# Side-chain substitutions in a nanobody against the ERDJ7 J domain

The starting design is a nanobody (VHH) modelled against a mostly helical face of the J domain of ERDJ7, a DnaJ protein from rice (Oryza sativa subsp. japonica).

Target sequence: DCYDLLGVKQDANVSEIKKAYYKLSLKHHPDKNPDPESRKLFVKIANAYEILKDESTRGQYDYAI

Starting nanobody: QVQLVESGGGVVQPGRSLRLSCAASGFTGYILSMGWYRQAPGKQRELVARIFVAVGITNYADSVKGRFTISRDNSKNTMYLQMNSLKPEDTAVYYCAALIIDYAGGISDHWGQGTQVTVSS

A model of the two together, with the target as the first chain:
Amino acid sequence: DCYDLLGVKQDANVSEIKKAYYKLSLKHHPDKNPDPESRKLFVKIANAYEILKDESTRGQYDYAI
Amino acid sequence: QVQLVESGGGVVQPGRSLRLSCAASGFTGYILSMGWYRQAPGKQRELVARIFVAVGITNYADSVKGRFTISRDNSKNTMYLQMNSLKPEDTAVYYCAALIIDYAGGISDHWGQGTQVTVSS
């Protein structure tokens, strides 16, 4: 799930989510790691961040899981 | 360059169905998300449905839940919106939108030109 992808707890605040995303993006960024599998993982991490950074989208996600 | 081409709009009676299609082409990298937005005259553009492609999660406006279904054919880079039980309130121009991440990590928004959906008796 999105929380597992970012390595944060479901009750994480937006600041914790943002910090987790930035740490993972540095590790897996396409400029740093050209491996196709790493790029697929980075896209999933980016999707998780896009969902969790917005309160409305996150609320809908949390309800559905 | 990046093109999003919508199709499937039209004029239908209340209670009927339409299926919109959006084909994405001309990009490098990966599609992060694709979605449908709509704008009725005099109103602001609003999200209708969106799919977060890599994680396979969908997101719907409350007003369309249970009636509209977004889906995607990964092999064709084509997204669909099945619109059932259409109401006059669904009348709007429907825009396809995509968020794309390129191989350098740059993220960009792209929009189609829109397709008109009119629900009237």
């Amino acid at each position: 799930d999105c929380y597992d992808l970012l390595g944060v707890k479901q009750d994480a605040n937006v600041s914790e989510i943002k910090k987790a995303y930035y740490k993972l993006s540095l590790k897996h960024h396409p400029d740093k790691n050209p491996d196709p599998e790493s790029r697929k993982l980075f896209v999933k991490i980016a999707n998780a961040y896009e969902i969790l950074k917005d309160e409305s989208t996150r609320g809908q996600y949390d309800y559905a899981i | 360059q990046v093109q999003l081409v919508e199709s499937g709009g039209g004029v239908v009676q209340p209670g009927r169905s339409l299926r919109l299609s959006c084909a994405a082409s001309g990009f490098t990298g990966y599609i992060l998300s694709m979605g449908w937005y709509r704008q009725a005259p005099g109103k602001q553009r609003e999200l209708v449905a969106r799919i977060f492609v890599a994680v396979g999660i969908t997101n719907y406006a409350d007003s369309v839940k249970g009636r509209f279904t977004i889906s995607r054919d990964n092999s064709k880079n084509t997204m669909y919106l099945q619109m059932n039980s259409l109401k006059p309130e669904d009348t709007a121009v429907y825009y396809c939108a995509a968020l794309i991440i390129d191989y350098a990590g740059g993220i960009s928004d792209h929009w189609g030109q829109g397709t008109q959906v009119t629900v009237s008796s």

Numbering runs sequentially along each chain rather than by an antibody scheme. Every structure and binding verdict here is a computed prediction, not a measurement.

Target N47 is a hub, hydrogen bonding to the binder's backbone at L32, V53, A54 and V55. On one side, CDR1 residues Y30 and L32 cover target V43, while CDR3 places I101 against target F42 and L99 against target E50. On the other, CDR2 residues F52 and I57 meet target I51. Binder R50 hydrogen bonds to target T57, and binder N59 and the backbone of framework Y60 do the same with target Q60.

Each trial modifies the baseline, meaning the best design so far.

## Trial 1: I101Y

The binder is altered by I101Y, and its predicted grip on the target tightens. In CDR3, isoleucine rests on target F42, whereas tyrosine reaches the target loop, lying against H29 and P30 and hydrogen bonding to D31. A longer ring with a polar tip plausibly suits this boundary between helix and loop.

New contacts elsewhere may contribute: binder I107 takes over target F42, binder Y30 meets target R39, and binder S33 hydrogen bonds to target E50. I101Y is carried forward.

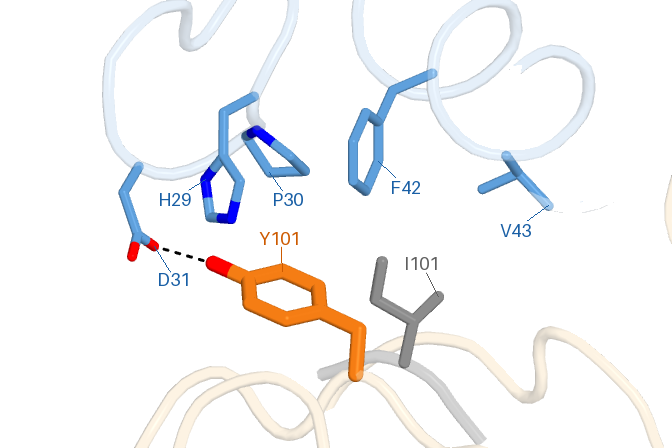
I101Y beside target H29, P30, D31, F42 and V43, with the old side chain gray, the new one orange and target residues blue. Throughout, dashed lines are the polar contacts of just the one model drawn; a bond that most other predictions lack is treated as absent in the text.

## Trial 2: A54T

A54T is evaluated for its effect on binding, and the computed call is strongly unfavorable. This CDR2 alanine tucks against target V43 and K44 while its backbone bonds to target N47. With threonine, the complex cannot be placed reliably. A branched side chain probably needs more room than this close approach allows, and A54 stays.

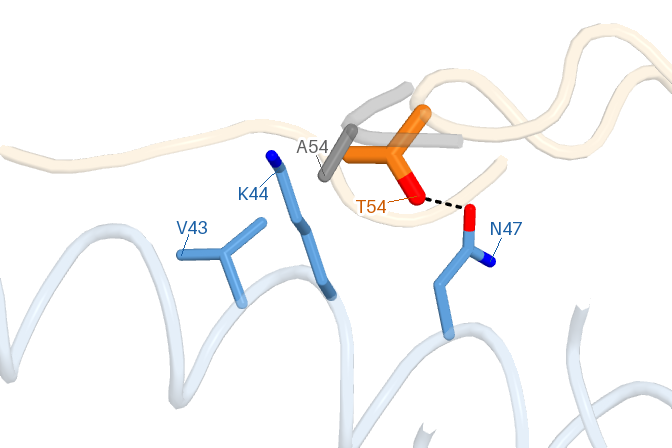
A54T with target V43, K44 and N47.

## Trial 3: I57V

The predicted affinity of the I57V variant, set against the baseline, comes out about even. Both side chains touch target I51 and Y61 from CDR2, so isoleucine's extra carbon seems to add little. The baseline keeps I57.

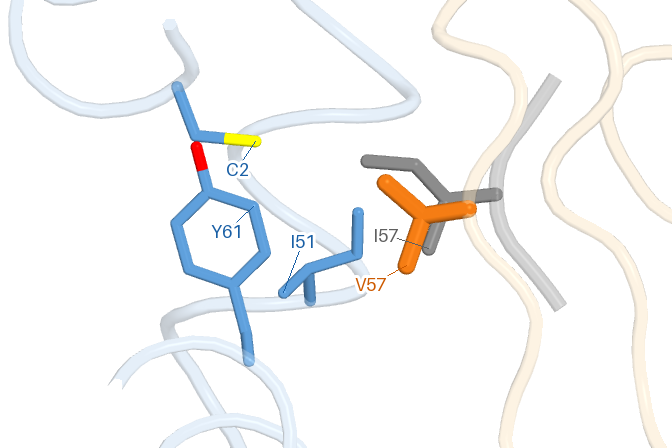
I57V with target C2, I51 and Y61.

## Trial 4: F52N

The thing to know about F52N is that it greatly weakens the modelled interaction. The CDR2 phenylalanine spreads across target N47, E50, I51 and T57, in the middle of the site. The asparagine variant has no dependable pose, perhaps because a small polar amide cannot replace that broad nonpolar surface. F52 is retained.

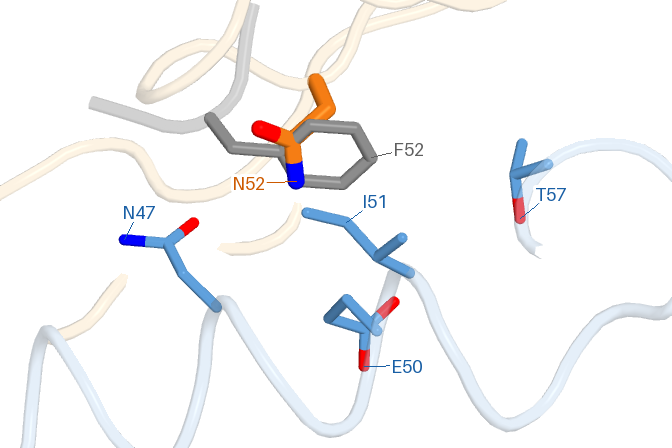
F52N with target N47, E50, I51 and T57.

## Trial 5: F52A

Variant F52A gives a large loss in predicted affinity. Alanine removes the ring that covers target I51 and its neighbors, and no convincing complex emerges. Since alanine adds no polar group, the missing bulk looks like a problem in its own right. The baseline is unchanged.

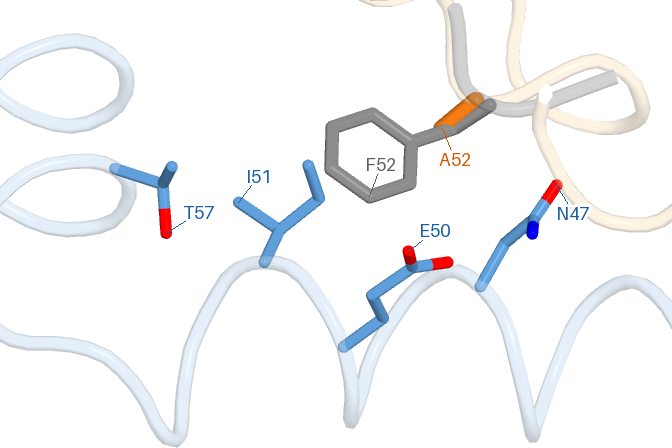
F52A with target N47, E50, I51 and T57.

## Trial 6: L32R

Altering the binder by L32R loosens its predicted grip sharply. The CDR1 leucine sits on target V43, with its backbone bonded to target N47. Arginine leaves the binding mode uncertain. A long, charged side chain is presumably hard to accommodate against this nonpolar spot, and L32 stays.

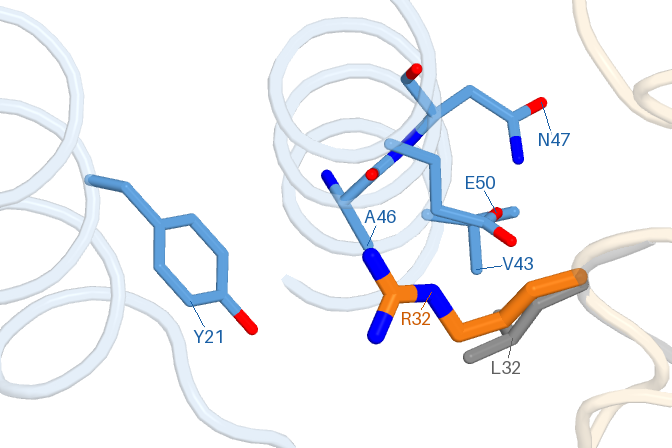
L32R laid onto the earlier design's pose, with target Y21, V43, A46, N47 and E50.

## Trial 7: F52M

When F52M is evaluated for binding, the prediction is strongly unfavorable. The ring's contacts around target I51 give way to a complex too uncertain to interpret. Methionine is sizeable and hydrophobic but flexible, which suggests that position 52 needs a flat, rigid shape as well. The substitution is dropped.

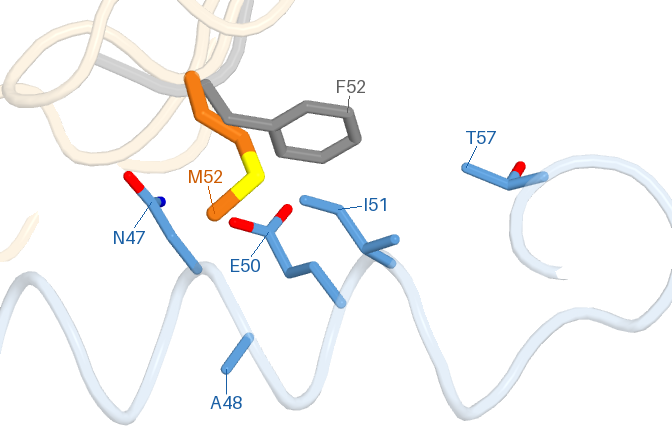
F52M laid onto the earlier design's pose, with target N47, A48, E50, I51 and T57.

## Trial 8: L32D

The computed affinity of the L32D variant comes out far behind the baseline. Aspartate puts a carboxylate where leucine meets target V43, and no trustworthy pose results. With both charges faring badly, the likely issue is losing nonpolar packing and burying a charge of either sign. Leucine remains.

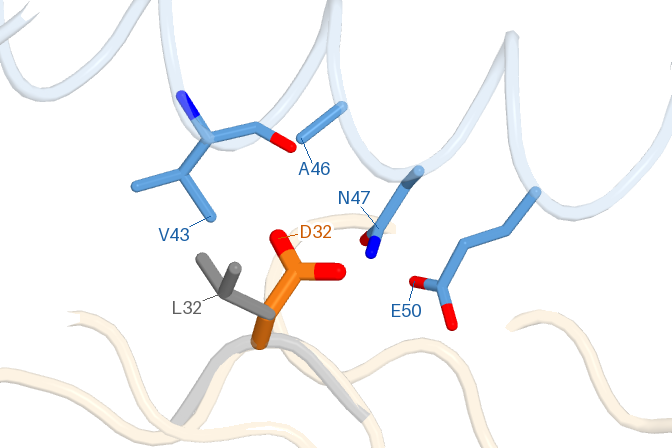
L32D laid onto the earlier design's pose, with target V43, A46, N47 and E50.

## Trial 9: F52L

The main point about F52L is that it is predicted to weaken the interaction severely. There is no reliable structure from which to read leucine's contacts. Like methionine, it keeps hydrophobic character without an aromatic face, reinforcing the inference that the surface from target N47 to T57 prefers a ring. F52 stays.

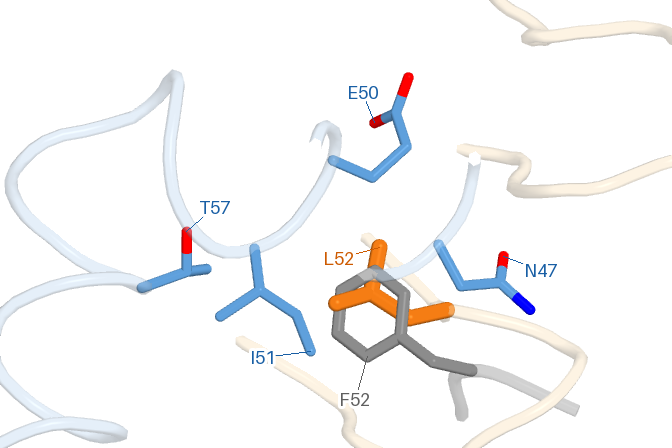
F52L with target N47, E50, I51 and T57.

## Trial 10: Y101V

Variant Y101V brings a steep loss in predicted affinity. Tyrosine engages target H29, P30 and D31, while the valine variant finds no well-defined placement. Valine is probably too short to reach that loop, and may also cover target F42 less well than the original isoleucine. Y101 is kept.

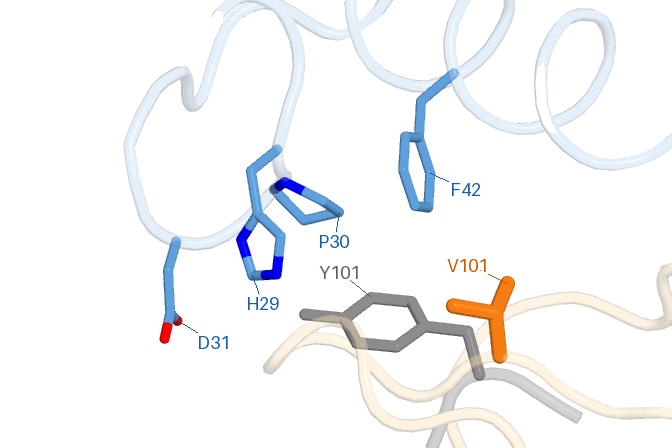
Y101V with target H29, P30, D31 and F42.

## Trial 11: S33N

The binder is altered by S33N, and its modelled grip loosens. Serine and asparagine both hydrogen bond to target E50 from CDR1, so the contacts do not explain the drop. The larger amide may simply fit less comfortably. The baseline keeps S33.

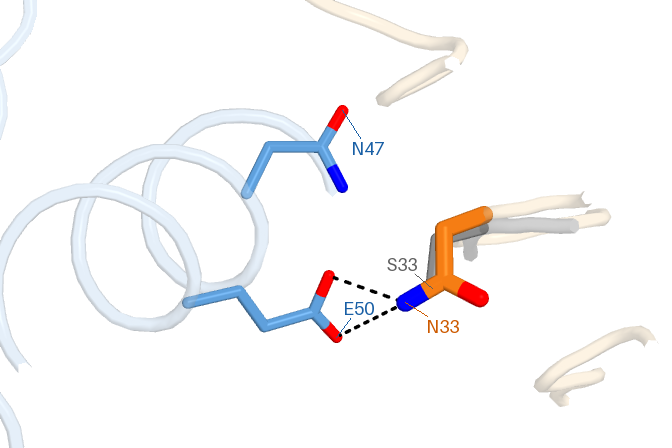
S33N with target N47 and E50.

## Trial 12: I57F

I57F is evaluated for its effect on binding, and the computed call is favorable. Phenylalanine keeps isoleucine's contacts with target I51 and Y61 and extends to target Q60. Given that valine makes little difference, the patch seems to have spare room that a ring can fill.

The surrounding contacts shift too. Binder A54 now presses on target N47, and binder V55 exchanges target K44 for C2 and I51. Binder Y30 leaves target R39, and binder N59 loses its hydrogen bond to target Q60. I57F joins the baseline.

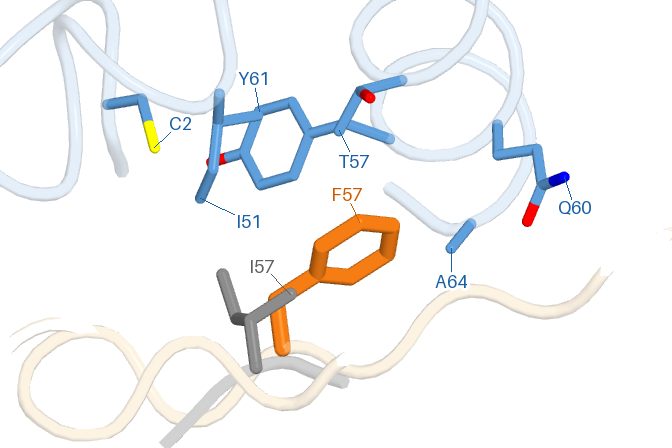
I57F with target C2, I51, T57, Q60, Y61 and A64.

## Trial 13: N59I

Set against the baseline, the predicted affinity of the N59I variant comes out ahead. This CDR2 asparagine now only leans on target Q60, without its former hydrogen bond. Isoleucine contacts both T57 and Q60 on the target, and plausibly suits their carbon atoms better than an amide does. A salt bridge also appears between binder R50 and target E50 and may account for part of the gain. N59I is carried forward.

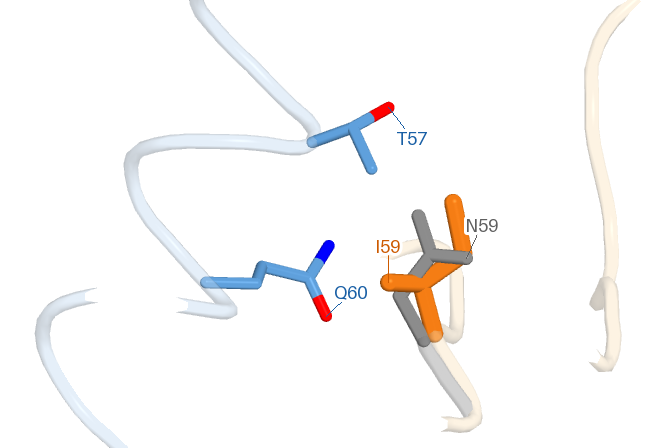
N59I with target T57 and Q60.

## Trial 14: F52A

The thing to know about F52A on the updated baseline is that it again greatly weakens the predicted interaction. This time the contacts can be read: alanine touches target N47 and I51 but lacks the ring's reach to target E50 and T57.

Packing is also lost between binder L32 and target V43, binder A54 and target N47, and binder V55 and target C2. The ring apparently helps seat both CDR1 and CDR2, and binder F57 and I59 do not make up for it. F52 stays.

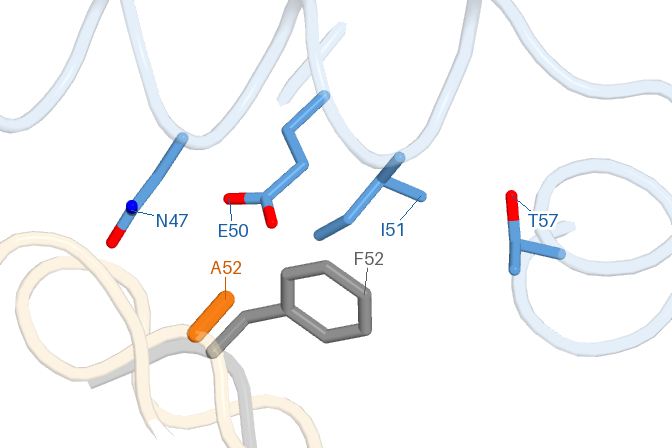
F52A with target N47, E50, I51 and T57.

## Trial 15: F52W

Variant F52W lands near parity in predicted affinity. Tryptophan preserves the contacts with target E50, I51 and T57, adds target N47, and hydrogen bonds to target E50. Binder V55 also gains target K44, and binder Y101 picks up target H29 and its bond to D31 again.

Against that, binder V53 and V55 lose their backbone hydrogen bonds to target N47. The gains and losses appear to cancel, as though the larger ring fits by nudging CDR2 aside. The baseline retains F52.

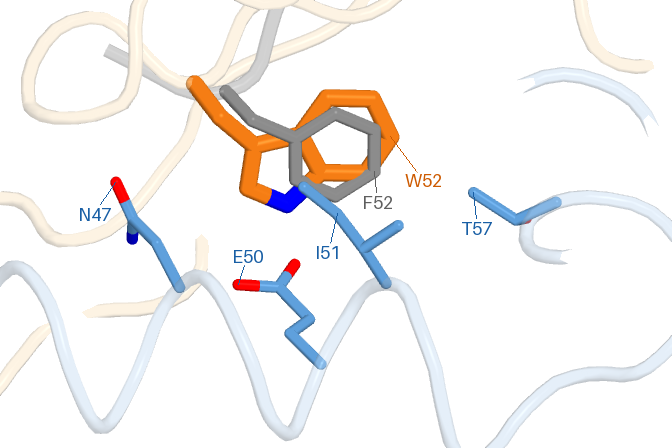
F52W with target N47, E50, I51 and T57.

## Trial 16: Y103D

Altering the binder by Y103D tightens its predicted grip. The CDR3 tyrosine lies against target R39, whereas aspartate only grazes target P30 and R39. Binder Y101 gains target V43 and leaves target P30, while binder I107 comes off target F42 and binder A54 stops packing against target N47.

These contacts do not readily explain the improvement. A negative charge near target R39 could offer longer-range attraction, or CDR3 could settle more comfortably, but no salt bridge is seen at this position. Y103D enters the baseline.

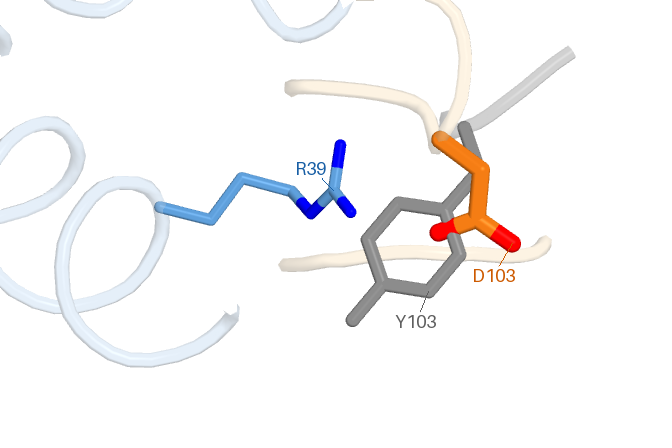
Y103D with target R39.

## Trial 17: Y101K

Y101K is evaluated for binding, and the computed call is strongly unfavorable. In this baseline, tyrosine covers target F42 and V43, while lysine keeps only F42. Lysine has length but no broad face, and its charge probably suits this nonpolar patch poorly. Taken with isoleucine and valine, it points to a preference for a large ring here. Y101 stays.

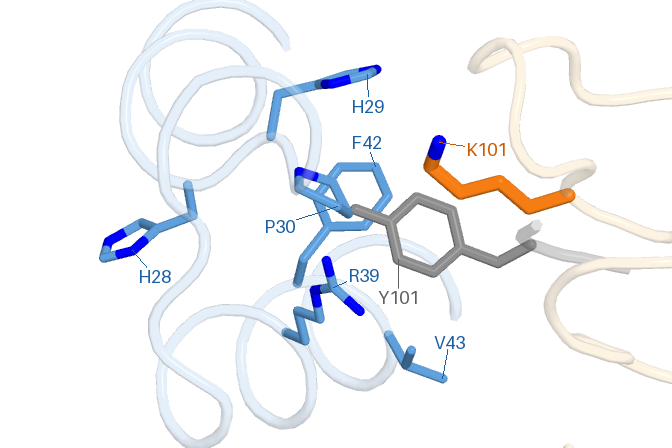
Y101K with target H28, H29, P30, R39, F42 and V43.

## The design with I57F, N59I, I101Y and Y103D

The best design of the series carries these four substitutions. It is predicted to bind far better than the start, and its interface is modelled with confidence.

Final sequence: QVQLVESGGGVVQPGRSLRLSCAASGFTGYILSMGWYRQAPGKQRELVARIFVAVGFTIYADSVKGRFTISRDNSKNTMYLQMNSLKPEDTAVYYCAALIYDDAGGISDHWGQGTQVTVSS

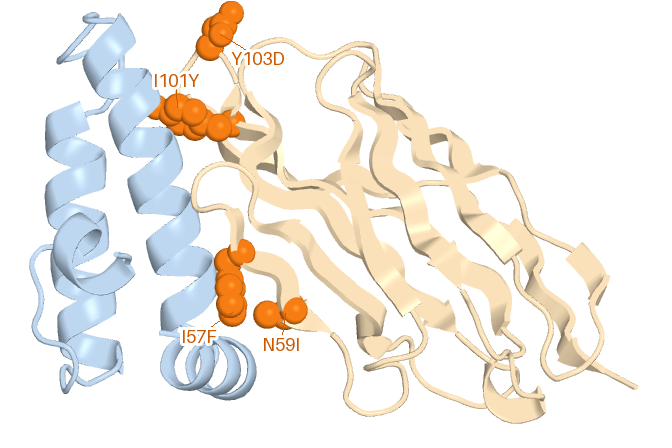
The whole final complex, with the target pale blue, the binder pale orange and side chains that differ from the start as orange spheres.

## What this target wants from a binder

The predictions favor backbone hydrogen bonds from binder positions 32 and 53 to 55 to target N47, surrounded by close nonpolar packing. Binder position 52 calls for an aromatic ring over target E50, I51 and T57, with phenylalanine and tryptophan about equal. Nearby, the models prefer phenylalanine at 57, against target I51, Q60, Y61 and A64, and isoleucine at 59, against target T57 and Q60.

Around target V43, they favor leucine at binder position 32, a small alanine at 54 and tyrosine at 101, although that tyrosine's partners vary between models. Serine is preferred to asparagine at 33, and aspartate to tyrosine at the peripheral position 103, for less clear reasons.

The choices to avoid, going by these predictions, are a nonaromatic residue at 52, either charge at 32, the added bulk of threonine at 54, and valine or lysine at 101.